# Reading a Designed Interface: A Minibinder on a Transposase N-Terminal Domain

## The starting design and how it sits

The target is the IS110-like transposase N-terminal domain-containing protein from Hyphomicrobiales. The binder is a 69-residue minibinder with three helices. Every structure here is a computed model and every ranking a prediction of interface quality; no experiment stands behind either.

Target sequence: MDYYAGIDVSLELSSVCVIDATGQIVREAKVASEPEALIAFLTELELPLTRIGLEAGPLSQWLYAGLAKAGYDVVLLETRHVKAALSAMIVKTDRRDARGIAHLLRMGWLRGDNQGEIQRQSG

Starting binder sequence: PLSPEELAELEREEREYKRAARHLKRKGRKKSIENSREGTLMFAENQGLDPALYQRRWNIMAEVLEADD

Backbone model:
Amino acid sequence: MDYYAGIDVSLELSSVCVIDATGQIVREAKVASEPEALIAFLTELELPLTRIGLEAGPLSQWLYAGLAKAGYDVVLLETRHVKAALSAMIVKTDRRDARGIAHLLRMGWLRGDNQGEIQRQSG
Amino acid sequence: PLSPEELAELEREEREYKRAARHLKRKGRKKSIENSREGTLMFAENQGLDPALYQRRWNIMAEVLEADD
Repeated sequence: MDYYAGIDVSLELSSVCVIDATGQIVREAKVASEPEALIAFLTELELPLTRIGLEAGPLSQWLYAGLAKAGYDVVLLETRHVKAALSAMIVKTDRRDARGIAHLLRMGWLRGDNQGEIQRQSG
Repeated sequence: PLSPEELAELEREEREYKRAARHLKRKGRKKSIENSREGTLMFAENQGLDPALYQRRWNIMAEVLEADD
């Protein structure tokens, strides 16, 4: 079964939401915003993560590099692109940005190598 | 010209990046972040993301990371 992780990064803690292919949340946690802490958390899950999404921000580039080096399929997502994609899905925006990112990955809206194609749907 | 919303977003982003750079510098992460720069910029270009935006974001952080303190 495919699993997806959305990560909402903050200075001290990142909110992580892991969902399965049906959209069911299997884990939510706050993890220290450091590559080693995120890697340890993801490894402890013992789940086959298909993709991890990080919303772009000052720590996100650093965290992305660590996760990618550890072998995870991780993508950086622009904040405005995440907001636009969620609005197009008519998803109620709330304090659960990590959930929204995970759902975008599950639905195939935002892929690292295809992000531009999704963004150009109207034009 | 940038809309008022775009200008406000850029100003908020600048404050966020500066605050984060100071935080990471105090934690001793300056070199680790500097080592991730080239890979992140190359990723932005390869994924069709705006490289000028990522260069600007990096320049904001670099100013703080290189400051004397």

In the starting model, helix 1 of the binder lies over two target loops. Its Tyr17 and Ala20 pack on the target's Pro58, His23 meets the target's Leu11 and Glu12, and Leu24 reaches the target's Leu59 and Trp62. Lys27 and Arg29 both pair with the target's Glu34. On helix 2, Ser32 and Ile33 sit against the target's Trp62, while Phe43 packs on the target's Tyr64 and Leu76. On helix 3, Tyr54 and Arg57 hold the target's Glu78.

Each mutant below is compared with the reference, the best design so far. A mutant that ranks higher becomes the new reference; otherwise the reference stays.

## Helix 2 and the target's Tyr64 and Leu76

What happens when N35D, on helix 2, adds a negative charge?

Result: The mutant ranks about level with the reference. Neither Asn35 nor Asp35 makes a steady target contact, which probably explains the small effect. Elsewhere, Tyr17 and Thr40 gain hydrogen bonds to the target's backbone, while Met61 loses its packing on the target's Pro58.

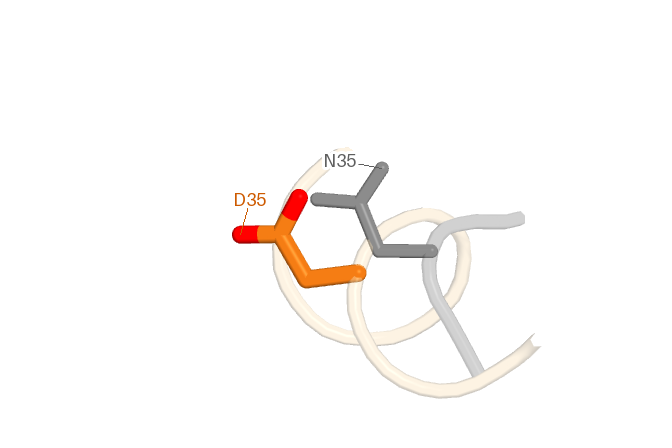
Close-up of N35D, with the old side chain gray and the new one orange; no target residue (these would be blue) is close enough to be drawn. Only one of the repeated predictions is pictured each time, with dashes for its possible hydrogen bonds; the discussion ignores those that don't recur across predictions.

How does the triple mutant E9N + K27D + F43W fare, with two replacements on helix 1 and one on helix 2?

Result: It ranks lower. In the reference, Glu9 only grazes the target's Lys83, Lys27 pairs with the target's Glu34, and Phe43 packs on the target's Tyr64 and Leu76. The mutant's predicted pose is too uncertain to read new contacts from. Asp27 would bring a negative charge towards Glu34, a possible cost, but the three replacements cannot be separated.

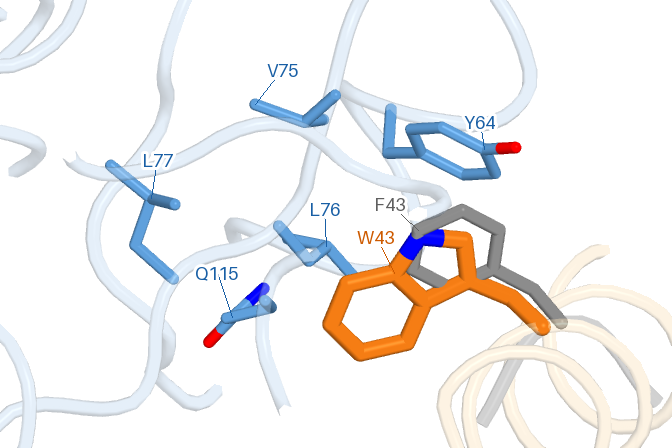
Close-up of F43W, laid onto the earlier design's pose, with the target's Tyr64, Val75, Leu76, Leu77 and Gln115.

What if position 43 becomes a different aromatic, in E9Y + F43Y?

Result: The pair ranks about the same as the reference. Tyr43 keeps the packing on the target's Tyr64 and Leu76, adds Val75, and hydrogen-bonds to the backbone of Leu76. Tyr9 finds no steady contact. Tyrosine is still aromatic, which may be why the patch accepts it, yet the extra hydrogen bond brings no predicted gain.

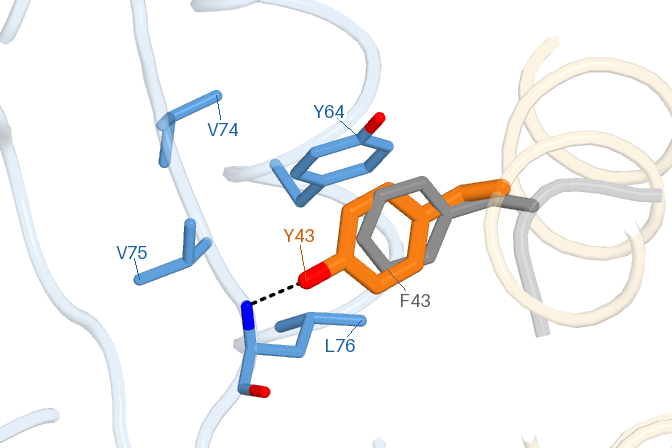
Close-up of F43Y, with the target's Tyr64, Val74, Val75 and Leu76.

## The Leu11 loop and the far end of helix 2

Does R19Q + L53I, one replacement on helix 1 and one on helix 3, matter?

Result: Hardly; the mutant and the reference rank about level. Gln19 packs on the target's Leu11 just as Arg19 does, and Leu53 gives up only a slight touch on the target's Glu78. With so little contact changed, a level ranking is unsurprising.

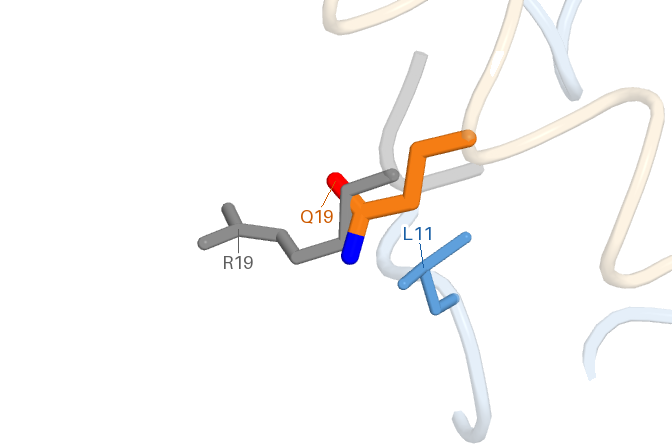
Close-up of R19Q, with the target's Leu11.

What does N46K, near the end of helix 2, do by itself?

Result: Its rank is about the same. Neither Asn46 nor Lys46 makes a steady target contact in this pose, so the new positive charge seems to have little to act on.

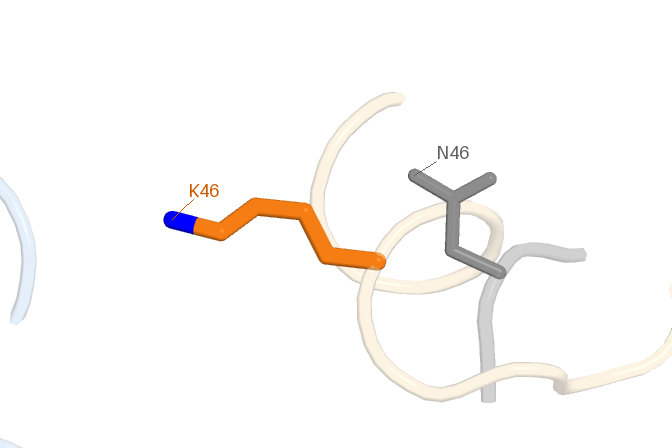
Close-up of N46K, with no target residue close enough to be drawn.

What if N46K returns alongside F43I and W58Y, the last on helix 3?

Result: This mutant ranks higher and becomes the reference, carrying Ile43, Lys46 and Tyr58 forward. Ile43 keeps the target's Tyr64 and Leu76 and adds Gln61; Lys46 and Tyr58 make only light contacts. The pose also shifts: Arg29 now hydrogen-bonds to the backbone of the target's Leu11, and Lys27 loses its pairing with the target's Glu34. Isoleucine suits a largely greasy patch, but the gain belongs to the trio, since nothing isolates one member as its source.

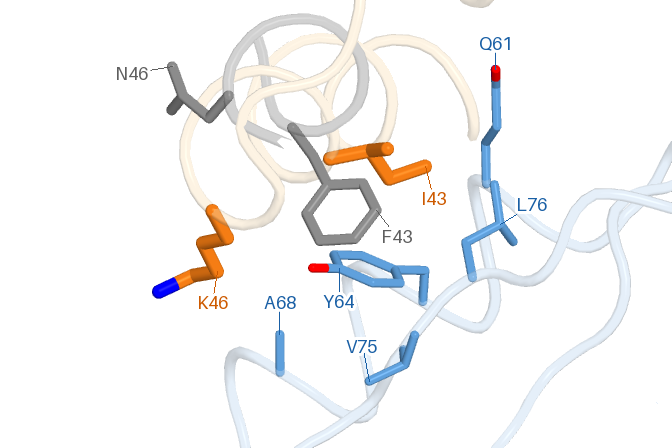
Close-up of F43I and N46K, with the target's Gln61, Tyr64, Ala68, Val75 and Leu76.

## Tyr54, Arg29 and the target loops they reach

Can helix 3 do without its tyrosine, in Y54I?

Result: The mutant ranks lower. Tyr54 packs on the target's Gln61 and Leu76 and hydrogen-bonds to its Glu78; Ile54 keeps only Gln61. Isoleucine has neither the ring nor the hydroxyl, a likely part of the loss. The pose shifts too, and Arg29 leaves the target's Leu11 and Glu12 for Glu34 and Trp62.

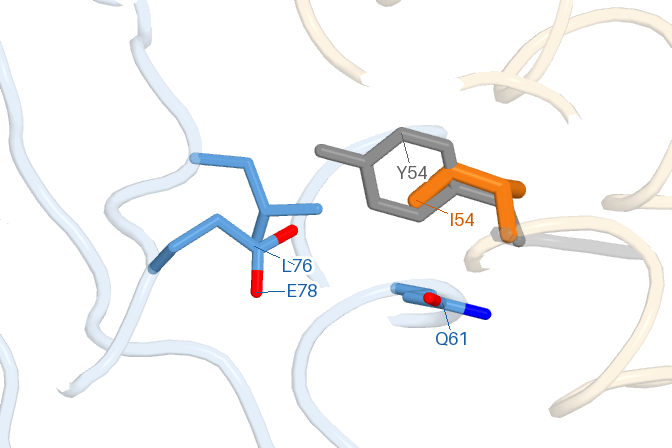
Close-up of Y54I, with the target's Gln61, Leu76 and Glu78.

What happens when the loop residue Arg29 loses its charge, in R29Q?

Result: It ranks lower. Arg29 hydrogen-bonds to the backbone of the target's Leu11 and forms a salt bridge with its Glu12. Gln29 turns up at the target's Trp62 instead, packing and hydrogen-bonding there. A neutral side chain cannot replace the salt bridge, which may account for the drop, though the whole pose moves.

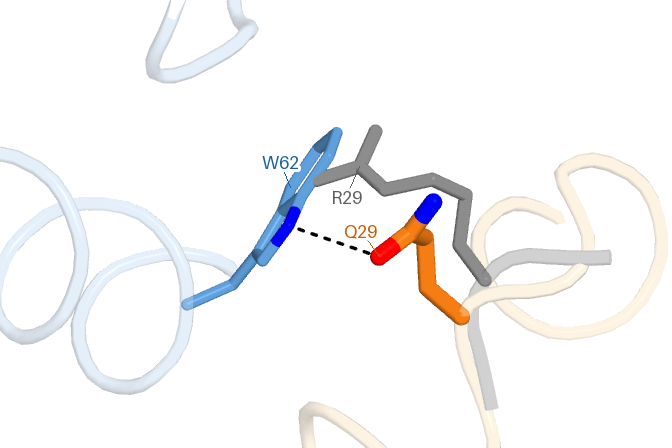
Close-up of R29Q, with the old binder laid onto the new pose and the target's Trp62.

And if two arginines go at once, in R29M + R57F?

Result: The double mutant also ranks lower. Met29 packs on the target's Trp62 but loses both contacts with Leu11 and Glu12, while Phe57 has no steady contact in place of Arg57's salt bridge with the target's Glu78. Two uncharged replacements remove two charge pairings, a plausible cost that cannot be divided between them.

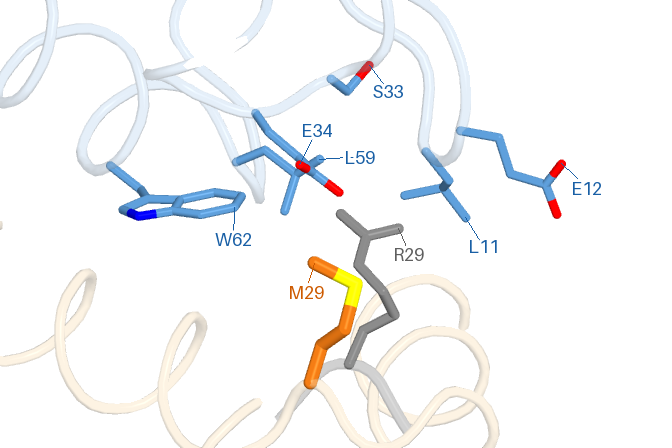
Close-up of R29M, with the target's Leu11, Glu12, Ser33, Glu34, Leu59 and Trp62.

## The Leu76 strand, Lys69 and helix 1

How does G39A + Q47V + Y54F, with two replacements on helix 2 and one on helix 3, compare?

Result: It ranks far lower. Gln47 packs on the target's Val75 and Leu76 and hydrogen-bonds to the backbone of Leu76; Val47 merely grazes residues 112 to 114 of the target. Phe54 keeps the packing on Gln61 and Leu76 but loses the hydrogen bond to Glu78. Valine and phenylalanine lack the polar groups they replace, a likely contribution, though the blame stays shared among the three.

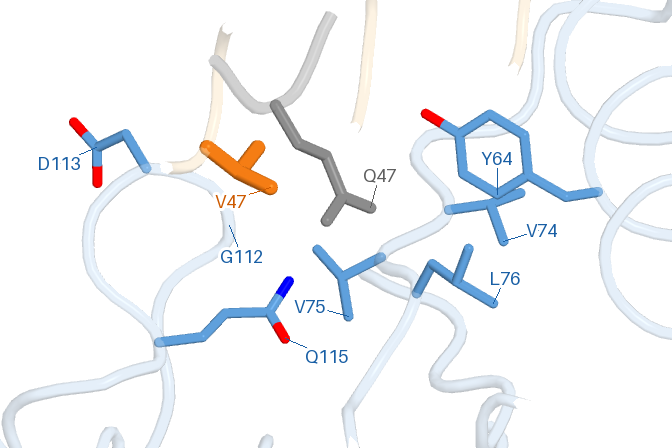
Close-up of Q47V, with the target's Tyr64, Val74, Val75, Leu76, Gly112, Asp113 and Gln115.

What does E38M + Y58I do?

Result: The mutant drops lower in rank. Glu38 forms a salt bridge with the target's Lys69, whereas Met38 makes no steady contact. Position 58 only touches the target's Gln61 either way. Losing a charge partner for Lys69 is a reasonable suspect, but the pose shifts and the replacements came together.

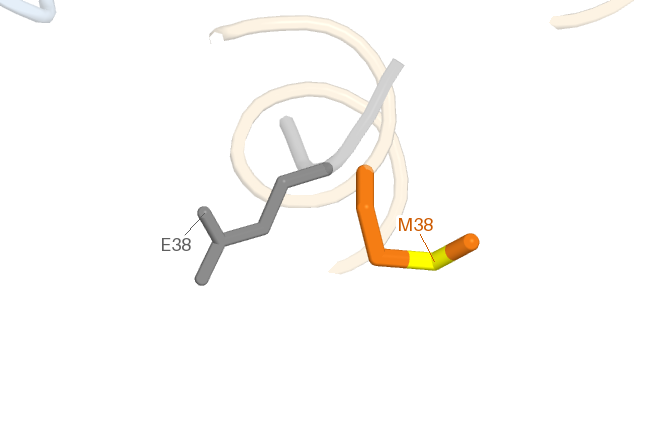
Close-up of E38M, with the old binder laid onto the new pose and no target residue close enough to be drawn.

Can helix 1 take a proline, in H23P?

Result: It ranks far lower. His23's packing on the target's Leu11 shrinks to a slight touch, and nearby Ala20 and Arg29 lose contacts with Leu11 and Glu12. Proline tends to disrupt helices, so the harm probably goes beyond one side chain.

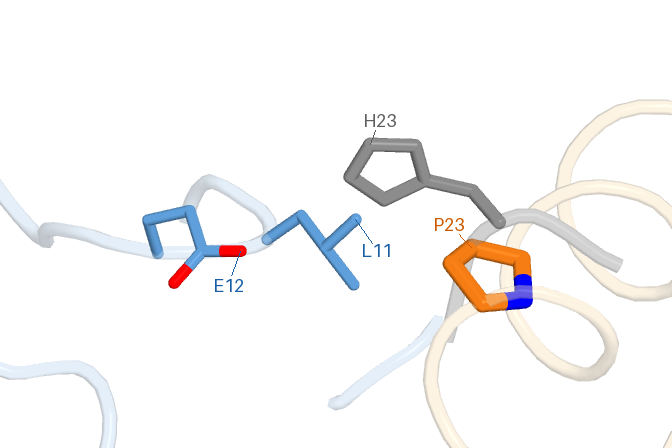
Close-up of H23P, with the target's Leu11 and Glu12.

What about a larger greasy residue on helix 1 and a reversed charge on helix 2, in L24F + E38K?

Result: This pair ranks lower. Phe24 packs on the target's Pro58, Leu59 and Trp62, where Leu24 packs on Leu11 and Leu59. Lys38 has no steady contact. Lysine carries the same charge as the target's Lys69, so that pairing is impossible, but neither replacement is tested alone.

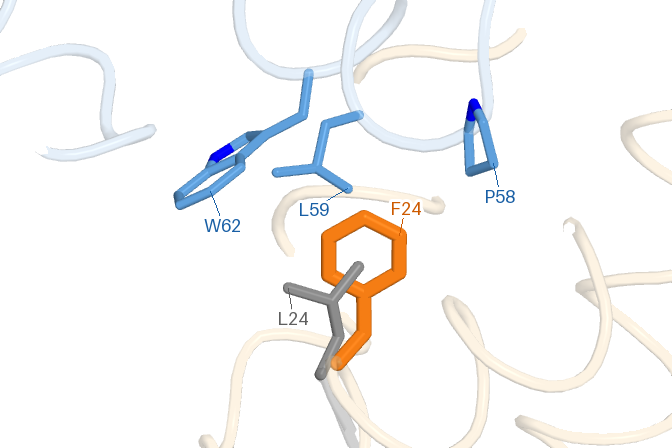
Close-up of L24F, with the old binder laid onto the new pose and the target's Pro58, Leu59 and Trp62.

Does position 43 accept a polar side chain, in I43N?

Result: The mutant ranks lower. Ile43 packs on the target's Gln61, Tyr64 and Leu76; Asn43 keeps only Tyr64, and the pose shifts. A polar amide probably suits this patch less well than a greasy side chain.

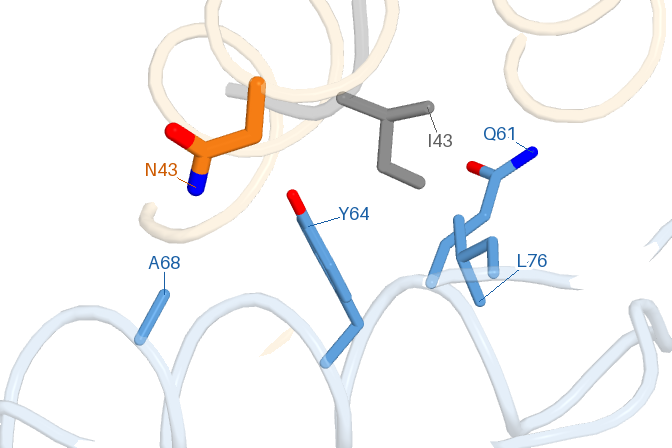
Close-up of I43N, with the target's Gln61, Tyr64, Ala68 and Leu76.

## From the second loop back to Leu11 and Trp62

What does L49K change in the loop between helices 2 and 3?

Result: It ranks higher, and Lys49 joins the reference. Leu49 makes no steady target contact, while Lys49 hydrogen-bonds to the backbone of the target's Gln115. Tyr54 and Thr40 each lose a side-chain hydrogen bond, though Tyr54's backbone gains one to Gln61. A long polar side chain offering a new contact is the likeliest reason.

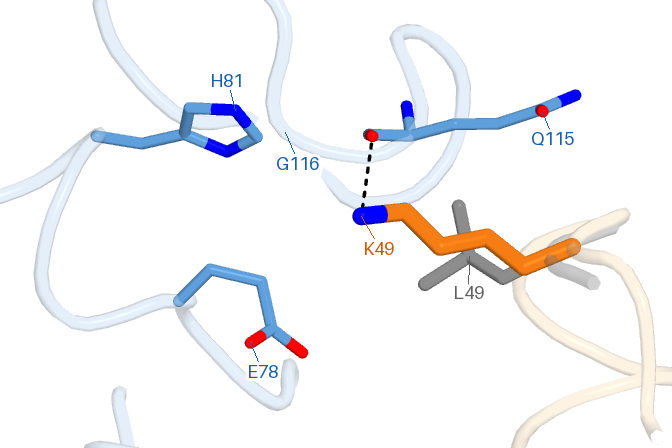
Close-up of L49K, with the target's Glu78, His81, Gln115 and Gly116.

How do the neighbours on helix 2 respond to K46R + Q47H?

Result: The mutant ranks far lower. Arg46 gains a hydrogen bond to the target's Tyr64, but His47 loses all of Gln47's steady contacts with Val75 and Leu76. That loss probably outweighs the gain, although the pair leaves the split unproven.

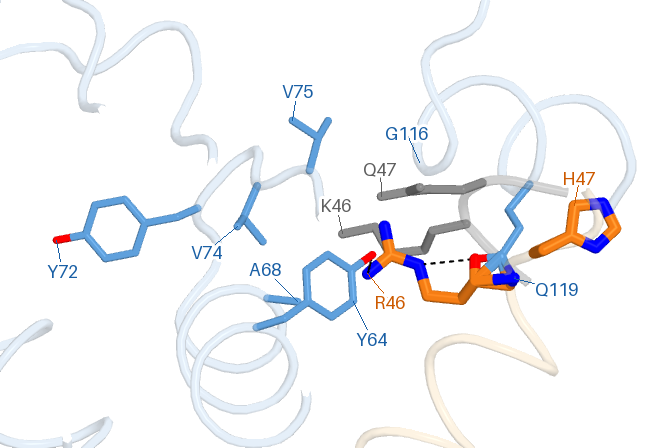
Close-up of Q47H and K46R, with the target's Tyr64, Ala68, Tyr72, Val74, Val75, Gly116 and Gln119.

What if Arg57 on helix 3 changes alone, in R57V?

Result: It ranks far lower. Arg57 forms a salt bridge with the target's Glu78; valine has no charge to offer in return, a probable cause. The mutant's pose is too uncertain to show more.

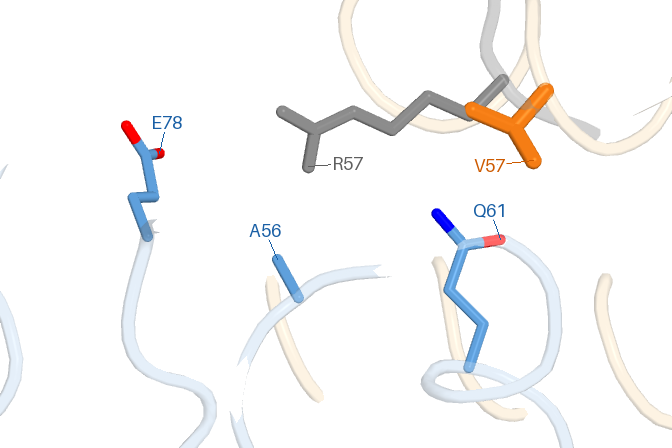
Close-up of R57V, with the target's Ala56, Gln61 and Glu78.

What does H23F + N35D do, the first on helix 1 and the second on helix 2?

Result: The pair ranks higher and becomes the reference. His23 packs on the target's Leu11 and hydrogen-bonds to Glu12; Phe23 packs on both. Asp35 packs on the target's Trp62 as Asn35 does, and Thr40 regains a hydrogen bond to Gln61. Phenylalanine's greasy ring plausibly suits Leu11, but the two replacements share the credit.

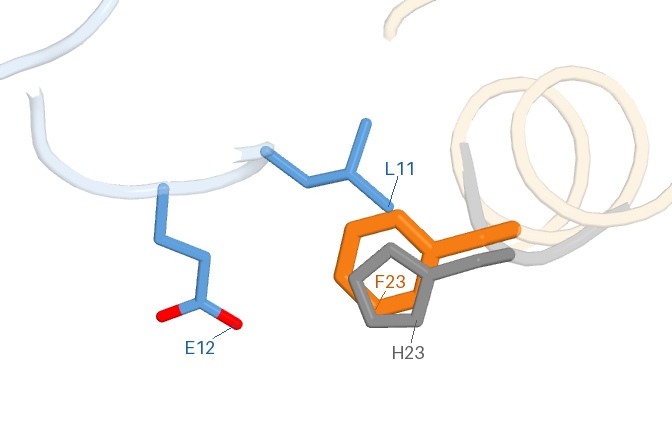
Close-up of H23F, with the target's Leu11 and Glu12.

Is there room for a large aromatic at the start of helix 2, in S32Y?

Result: It ranks far lower. Tyr32 still packs on the target's Trp62, as Ser32 does, but Arg29 loses its hydrogen bond to the backbone of Leu11. Added bulk may disturb that neighbour; the contacts alone hardly explain so large a drop.

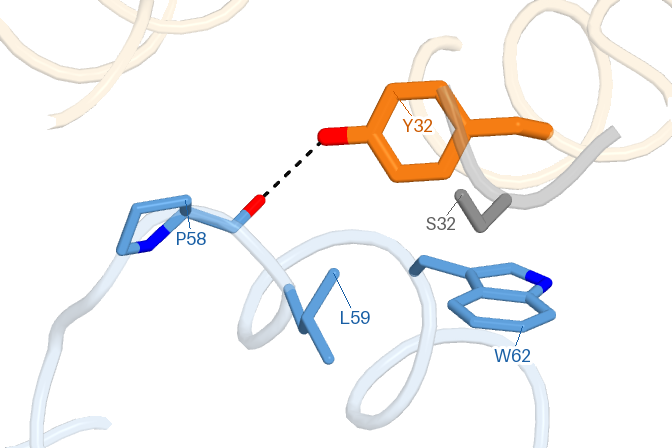
Close-up of S32Y, with the target's Pro58, Leu59 and Trp62.

## The best design and what this target wants

The overall best is the H23F + N35D mutant, which also carries F43I, N46K, W58Y and L49K. It ranks far higher than the starting design, with a confident predicted interface.

Final binder sequence: PLSPEELAELEREEREYKRAARFLKRKGRKKSIEDSREGTLMIAEKQGKDPALYQRRYNIMAEVLEADD

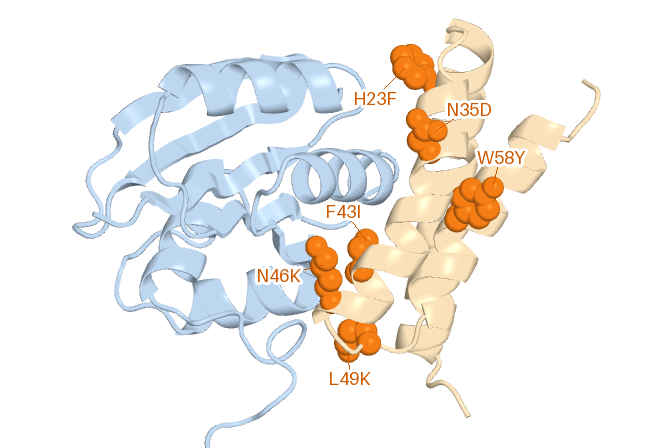
The whole final complex, with the target pale blue, the binder pale orange, and the side chains that differ from the start shown as orange spheres.

The predictions favor charge where the target offers a partner. Arg57 faces the target's Glu78, and losing it alone is costly. Arg29 serves the Leu11 loop, and even glutamine ranks lower there. Glu38 suits the target's Lys69, though both of its replacements came with companions.

They favor greasy side chains against the Tyr64 and Leu76 patch: at position 43, phenylalanine, tyrosine and isoleucine all appear in well-ranked designs, while asparagine alone ranks lower. Tyr54 is best kept, since isoleucine costs rank. Gln47 also looks valuable beside Val75 and Leu76, but both of its replacements were tested in company.

At position 23, phenylalanine appears in the best design and histidine is workable; proline is to be avoided. Position 32 favors small serine over bulky tyrosine. Lysine at 49 helps on its own, by reaching the target's Gln115. Positions 35 and 46 look more forgiving: N35D and N46K each leave the starting design's rank about level.